The target was the Suppressor of fused domain protein from Actinomycetes.

Target sequence: MTSLVEHFERVLGPIHAGWSLDPDGAEMPFQIARFSGGSDAGSVGYATLGLSRYPLLSPTSGRTIRQELLMLVPAESVAADRVASLLLQVGSMALARQRPLLRGNVIGPAGAIVPTSVLTALYVTMPVYFADEFATFAGADGDVLVAWLVPITTGEADFIADRGWDAFEDQLVEQDPDLVDFHRSGIKL

Starting binder: SLFEAAFGLPEEEFHEALAAILSKMGLPSKPLRISDPDASEDTEFNSPKAKEFARRMRRKMAENLDEKDTASARWFRAYLESQR

Folding the sequences together gives this model.
């Protein structure tokens, strides 16, 4: 049987660092892991571990959703603490709202994700550069969905709000932007 | 604590509590809002349309992959090699 950690490590490499305690030394509701395997490709995976303990009710289907969050980050492009902060914020917001993060959700805009970047928001979708089997983990309490948080521009977030997430995804397929690059320019909309 | 903030506070108080906790951890933060999509089975990751989108993205990435020098292309090549 494969554990959640093994599920991530098979693709992202071994865990290299983690964030598990708040400033008072108390355990957090979920942890953040930084993996090492992306180094070969110049990118590093970060994921939540344990967000999936908390089933969240989908307003769409009425079903409970268990999920972990994923970011792919170019090596040396951003401090690990900044990425961990984004994942802690987003995961904690999902818990506080008692709602899952679904395909089409936008987080922000809220200023540049890294200095000088035009990327100011995060878009939620599936991990498209991985096999379908990576996107779902068979957990002891049910399936866990891996949600990929993709940096996007304010203009892209506005387009999603005005024209819909499905139109945005059509443009992603058409234009094939470098979704891993935290300094990419926006696509033509 | 982050546990208390996530499970014990109304949404209005949550953002300030979270910012304070992250500040004590030495981590940057800004107020974040989540914009929800219209209700649809297509927003759930396990739908046929979600899998079709992922396949279309992978197919587009794979076109002339050897000639691409983007971070996404380098990641995708490394991933494909790990699957062999």
């Amino acid at each position: 049987m494969t554990s959640l950690v093994e599920h991530f490590e098979r693709v992202l490499g071994p865990i290299h660092a983690g964030w598990s305690l708040d400033p008072d030394g108390a355990e957090m509701p979920f942890q953040i892991a930084r993996f090492s395997g992306g180094s070969d490709a110049g990118s590093v995976g970060y994921a939540t571990l344990g967000l999936s303990r908390y089933p969240l009710l989908s307003p769409t289907s009425g079903r409970t959703i268990r999920q972990e969050l994923l970011m792919l980050v170019p090596a040396e492009s951003v401090a690990a603490d900044r990425v961990a902060s984004l994942l802690l914020q987003v995961g904690s917001m999902a818990l506080a709202r008692q709602r899952p993060l679904l395909r089409g959700n936008v987080i922000g805009p809220a200023g540049a994700i890294v200095p000088t970047s035009v990327l100011t928001a995060l878009y939620v979708t599936m991990p498209v550069y991985f096999a379908d089997e990576f996107a779902t983990f068979a957990g002891a309490d049910g399936d866990v969905l891996v949600a990929w948080l993709v940096p996007i521009t304010t203009g892209e977030a506005d387009f999603i709000a005005d024209r819909g997430w499905d139109a945005f995804e059509d443009q992603l397929v058409e234009q094939d932007p470098d979704l891993v690059d935290f300094h990419r320019s926006g696509i033509k909309l | 604590s982050l546990f208390e903030a996530a499970f014990g506070l109304p949404e209005e108080e949550f953002h300030e509590a979270l910012a304070a906790i992250l500040s004590k951890m030495g981590l940057p933060s800004k107020p974040l809002r989540i914009s929800d999509p219209d209700a649809s089975e297509d927003t759930e990751f396990n739908s046929p349309k979600a899998k079709e989108f992922a396949r279309r993205m992978r197919r587009k990435m794979a076109e002339n992959l050897d000639e691409k020098d983007t971070a996404s292309a380098r990641w995708f090549r490394a991933y494909l090699e790990s699957q062999r």

Every structure described here, and every gain, loss or lack of change, was computed rather than measured.

Trial 1 introduced Phe14→Gln and Glu44→Ser into the starting binder, the first baseline, and predicted affinity stayed about the same. Phe14 had rested against the target's helical Ser92, Met93 and Ala96, whereas glutamine only grazed Ala96. In the binder's long loop, serine gave up Glu44's hydrogen bonds to target Ser58 and Ser61 and its salt bridge to Arg63. New contacts elsewhere may have compensated. Neither mutation was kept.

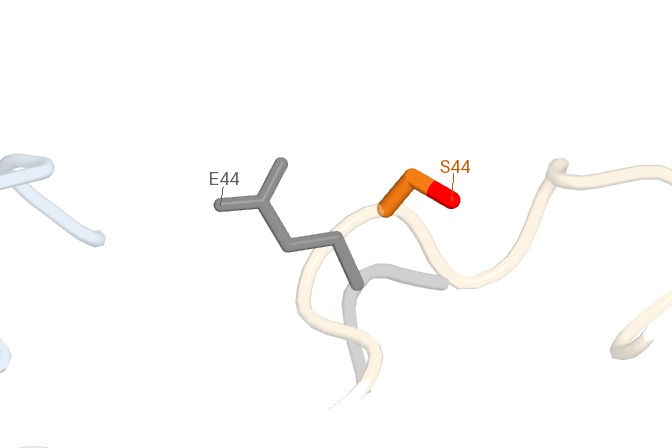
Glu44→Ser, with the old binder overlaid on the new pose: the old side chain is gray and the new one orange, while target residues, blue in close-ups, are too distant to appear. Here and below, any dashes link polar atoms that lie close in one sampled model; the text counts only contacts that most of the models share.

Trial 2 paired Arg58→Thr with Trp75→Phe and was predicted to leave stability essentially unchanged. In binder helix 3, threonine lost arginine's salt bridge to target Asp132 and its hydrogen bonds to the Val128 and Phe130 backbone. In helix 4, phenylalanine still met target Leu72 and Phe130, exchanging Leu12 for Ser43. Both original side chains seemed replaceable, but the baseline stood.

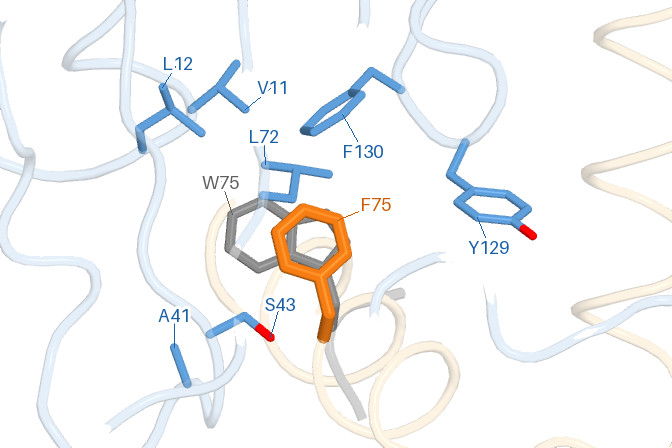
Trp75→Phe among target Leu12, Ser43, Leu72 and Phe130.

With Leu27→Glu and Ala71→Ser in trial 3, predicted affinity fell. The binder's loop residue Leu27 had lain against target Asp81 and Ser85; glutamate scarcely reached Ser85, and the binder shifted. Ser71 preserved alanine's contacts with target Asp178 and Val180. Repulsion near Asp81 was therefore a plausible cause, though the mutations were not separated. Both were discarded.

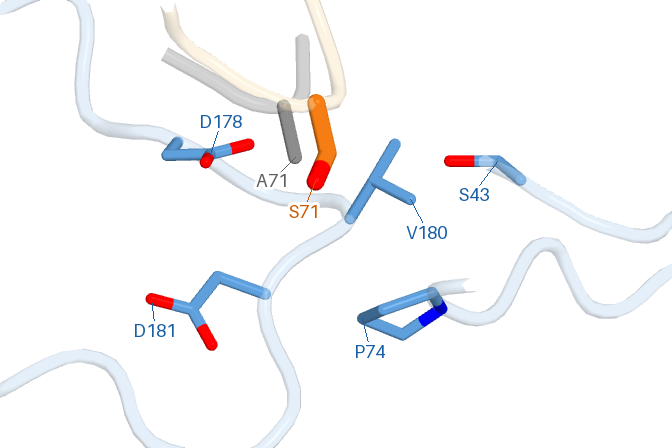
Ala71→Ser near target Asp178, Val180 and Asp181.

Trial 4 tested Trp75→Asn alone, with little effect on predicted affinity. Tryptophan's hydrophobic contacts with target Leu12, Leu72 and Phe130 gave way to hydrogen bonds with Gly42 and Ser43. A small polar side chain could apparently make up for a large ring by using different partners. The baseline retained tryptophan.

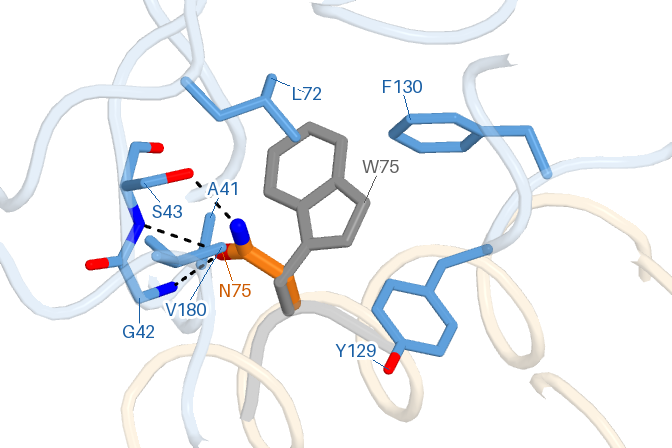
Trp75→Asn beside target Gly42, Ser43, Leu72 and Phe130.

Ala39→Thr and Phe45→Ser, in trial 5, were together predicted to be roughly neutral. Binder position 39 had little contact before or after. Phe45, in the same loop, had covered a largely hydrophobic target patch including Leu102, Met126, Leu145 and Ala147; serine instead hydrogen-bonded to the Val146 backbone. Binder Glu44 gained packing against target Ile65 and Leu145, perhaps offsetting the loss. The pair was not adopted.

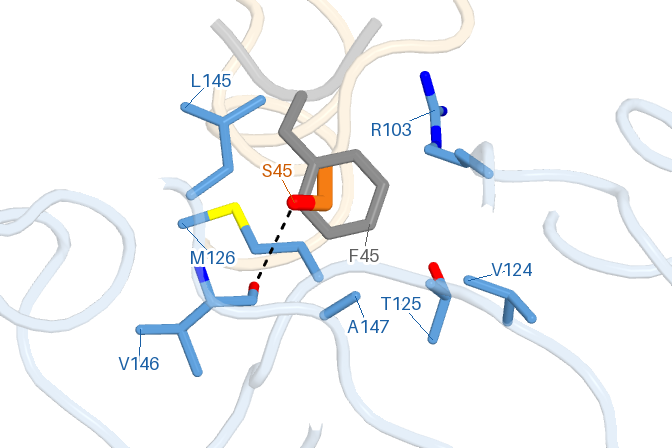
Phe45→Ser facing target Met126, Leu145, Val146 and Ala147.

In trial 6, Phe45→Leu was predicted to stabilize the complex. Leucine covered less of the target than phenylalanine, touching Arg103, Thr125 and Ala147. Nearby, however, binder Asn46 gained packing against target Leu145, and the backbone of binder Lys49 hydrogen-bonded to target Arg103. A smaller side chain that remained hydrophobic may have let the surrounding segment settle more closely. This variant became the baseline.

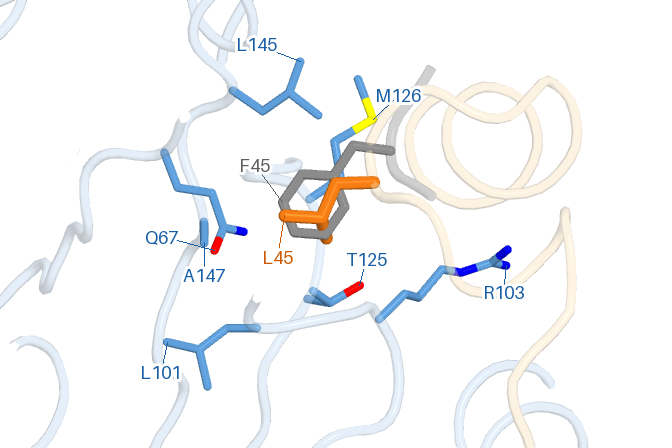
Phe45→Leu with target Arg103, Thr125 and Ala147.

Trial 7 combined Thr43→Lys and Glu44→Thr, and predicted affinity fell. Lys43 maintained the binder loop's packing against target Leu102 and Trp165 and its backbone bond with Arg103. Thr44 lost the polar links to target Ser58, Ser61 and Arg63. Because serine had shed those links without a net penalty in trial 1, their loss was an incomplete explanation; lysine's charge near Arg103 or threonine's branching may have mattered. Neither was retained.

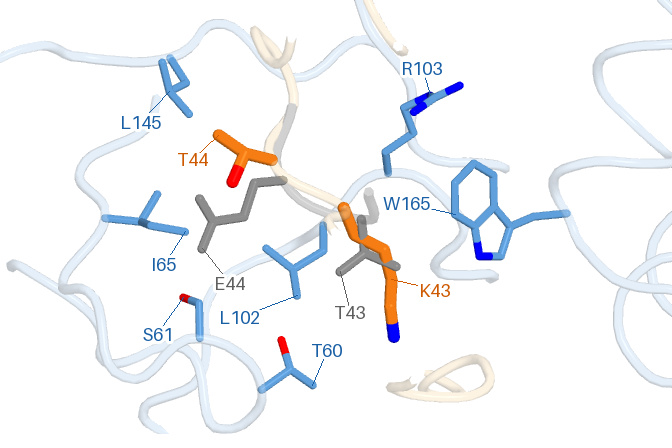
Thr43→Lys and Glu44→Thr near target Ser61, Leu102, Arg103 and Trp165.

The mutations of trial 8, Arg33→Lys and Met57→Phe, were predicted to destabilize the complex. Binder position 33 kept its backbone bond with target Gly108. In helix 3, phenylalanine retained methionine's contacts with target Val128, Leu172 and Val173 and added Leu179, but binder Phe53 lost contact with Leu172. The rigid ring may have displaced neighbors that flexible methionine accommodated. The baseline was unchanged.

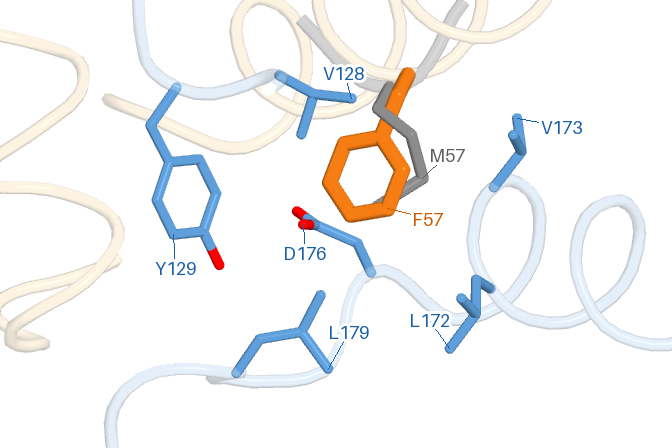
Met57→Phe among target Val128, Leu172, Val173 and Leu179.

After Arg33→Tyr and Phe76→Trp in trial 9, predicted affinity held about level. Binder position 33 again bonded to target Gly108 through its backbone, an interaction needing no particular side chain. In helix 4, tryptophan extended phenylalanine's contact with target Tyr129 to Phe130, without evident benefit. Neither mutation was carried forward.

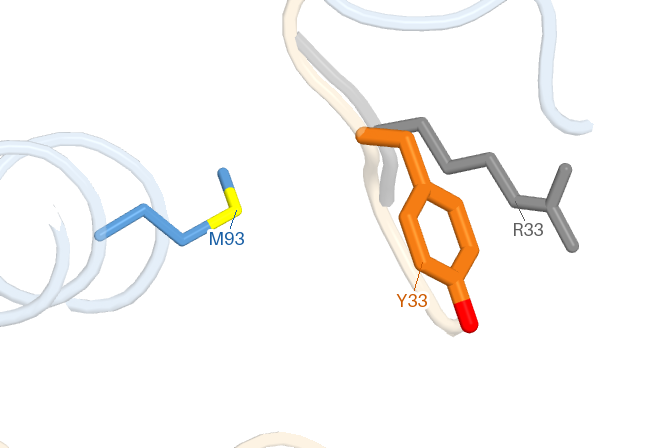
Arg33→Tyr beside target Met93.

Trial 10 made Leu22→Ile and Lys60→Thr, and predicted affinity fell. In binder helix 2, isoleucine met target Leu88 and Gln89 just as leucine had. In helix 3, position 60 stayed against target Asp176 while its hydrogen bond moved from the backbone of Glu174 to that of Val173. These modest differences did not explain the decline. Both mutations were dropped.

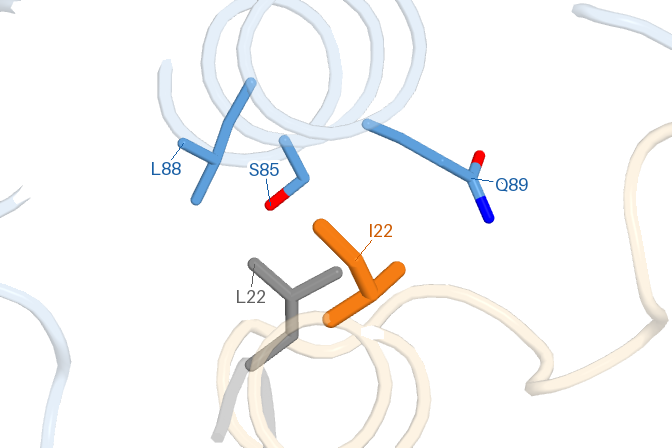
Leu22→Ile opposite target Ser85, Leu88 and Gln89.

Met57→Tyr with Ser72→Lys, in trial 11, was predicted to destabilize the complex. Tyrosine reached additionally to target Asp176 and Leu179, but binder Phe53 again parted from target Leu172. Ser72, in binder helix 4, had hydrogen-bonded to target Asp178 and the backbone of Leu179 and Val180. Lysine traded these side-chain bonds for interactions with Asp176, including a salt bridge. Either larger residue could have fitted poorly, and the baseline stood.

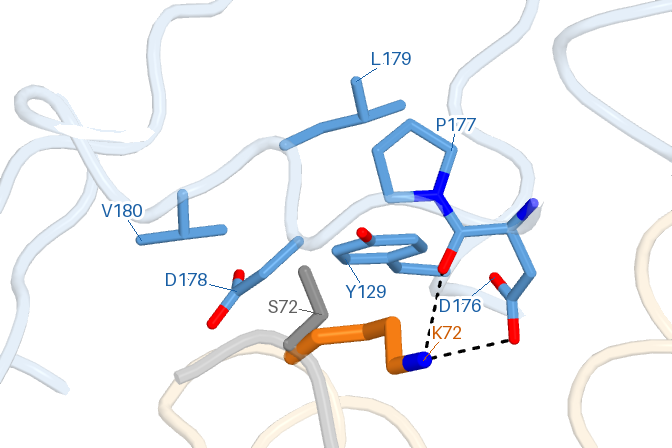
Ser72→Lys with target Asp176, Asp178, Leu179 and Val180.

When trial 12 introduced Leu45→Glu and Arg58→Ile, predicted affinity fell. Binder Glu45 left leucine's patch around target Thr125 and Ala147 to pair with Arg63. Ile58 lay against target Val128 and Tyr129 but lacked arginine's polar bonds. Since threonine had been tolerated at 58, the charge at 45 was the likelier cause, though this was not isolated. Neither mutation was kept.

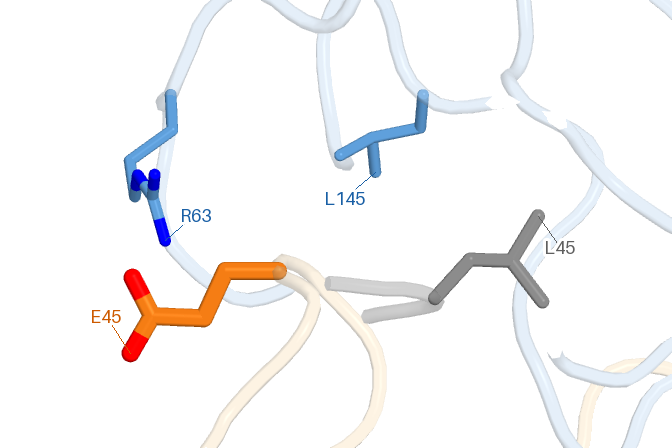
Leu45→Glu near target Arg63 and Leu145, with the old binder overlaid on the new pose.

Trial 13, Ala50→Tyr with Ser72→Gly, was predicted to destabilize the complex. In binder helix 3, tyrosine kept alanine's contact with target Arg103 and added packing and hydrogen bonds at Thr125 and Met126. Gly72 retained only the backbone bond to target Asp178. As in trial 11, losing serine's hydroxyl may have been costly, although tyrosine's bulk could also have contributed. The pair was set aside.

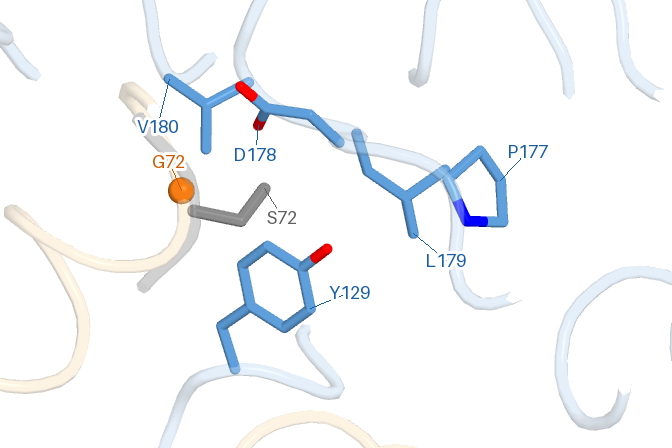
Ser72→Gly beside target Tyr129, Asp178, Leu179 and Val180.

In trial 14, Glu11→Asp and Leu27→Arg left predicted affinity much as it was. Binder position 11 had no consistent target contact in either form. Arg27 exchanged leucine's contacts with target Asp81 and Ser85 for packing against Pro23 and a salt bridge to Asp24. Alongside trial 3, this suggested that the acidic surroundings accepted positive charge more readily than negative. The baseline remained in place.

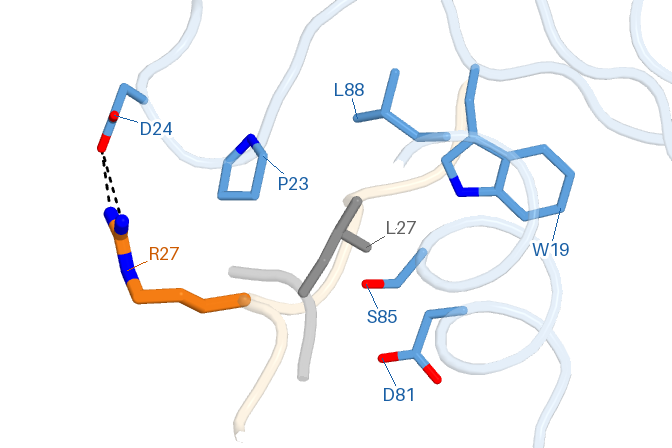
Leu27→Arg among target Pro23, Asp24, Asp81 and Ser85.

Trial 15 combined Ala6→Leu and Ser35→Thr, and predicted affinity rose. In binder helix 1, leucine lost alanine's contact with target Leu95, while binder Ser1 and Leu2 gained packing around target Asp22. Thr35 preserved serine's backbone bonds with target Asn105 and Val106. The first helix may have settled differently, or threonine's branching may have favored an extended backbone beside the target strand; the contacts did not decide between these. Both mutations entered the baseline.

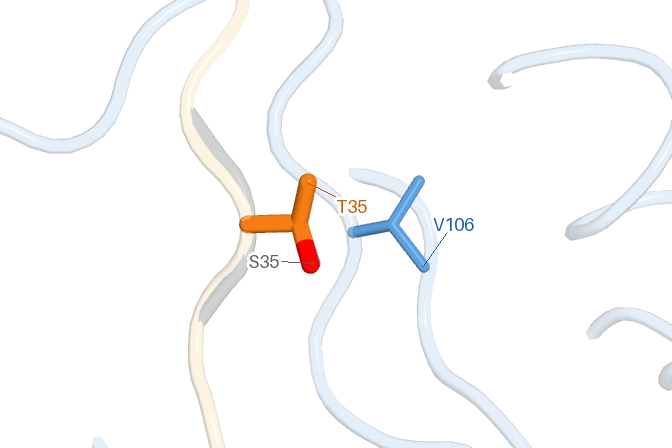
Ser35→Thr next to target Val106.

The best design thus carried Ala6→Leu, Ser35→Thr and Phe45→Leu. Its predicted affinity was far above that of the starting binder, and its interface was modelled with confidence.

Final binder: SLFEALFGLPEEEFHEALAAILSKMGLPSKPLRITDPDASEDTELNSPKAKEFARRMRRKMAENLDEKDTASARWFRAYLESQR

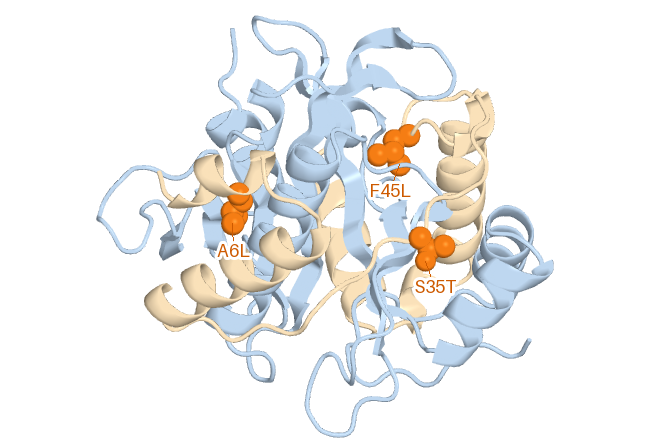
The final complex, with the target pale blue, the binder pale orange and the mutated side chains Leu6, Thr35 and Leu45 as orange spheres.

The predictions favored a binder whose loop made backbone hydrogen bonds from positions 33, 35 and 43 to target Gly108, Val106 and Arg103, with binder Asp36, never varied, pairing with target Arg97 and Arg99. The clearest preference was for a medium-sized hydrophobic residue, leucine, at binder position 45. Threonine at 35 and leucine at 6 were supported only as a pair.

In the binder's helices, the favored designs kept Phe53 and a flexible Met57 against target Val128, Leu172 and Val173, and a small hydrogen-bonding serine at 72 beside target Asp178. Binder positions 14, 75 and 76 appeared more permissive. On the evidence of paired mutations, the choices to avoid were negative charge at 27 or 45, aromatic rings at 57, lysine or glycine at 72, and the combinations Lys43 with Thr44 and Ile22 with Thr60.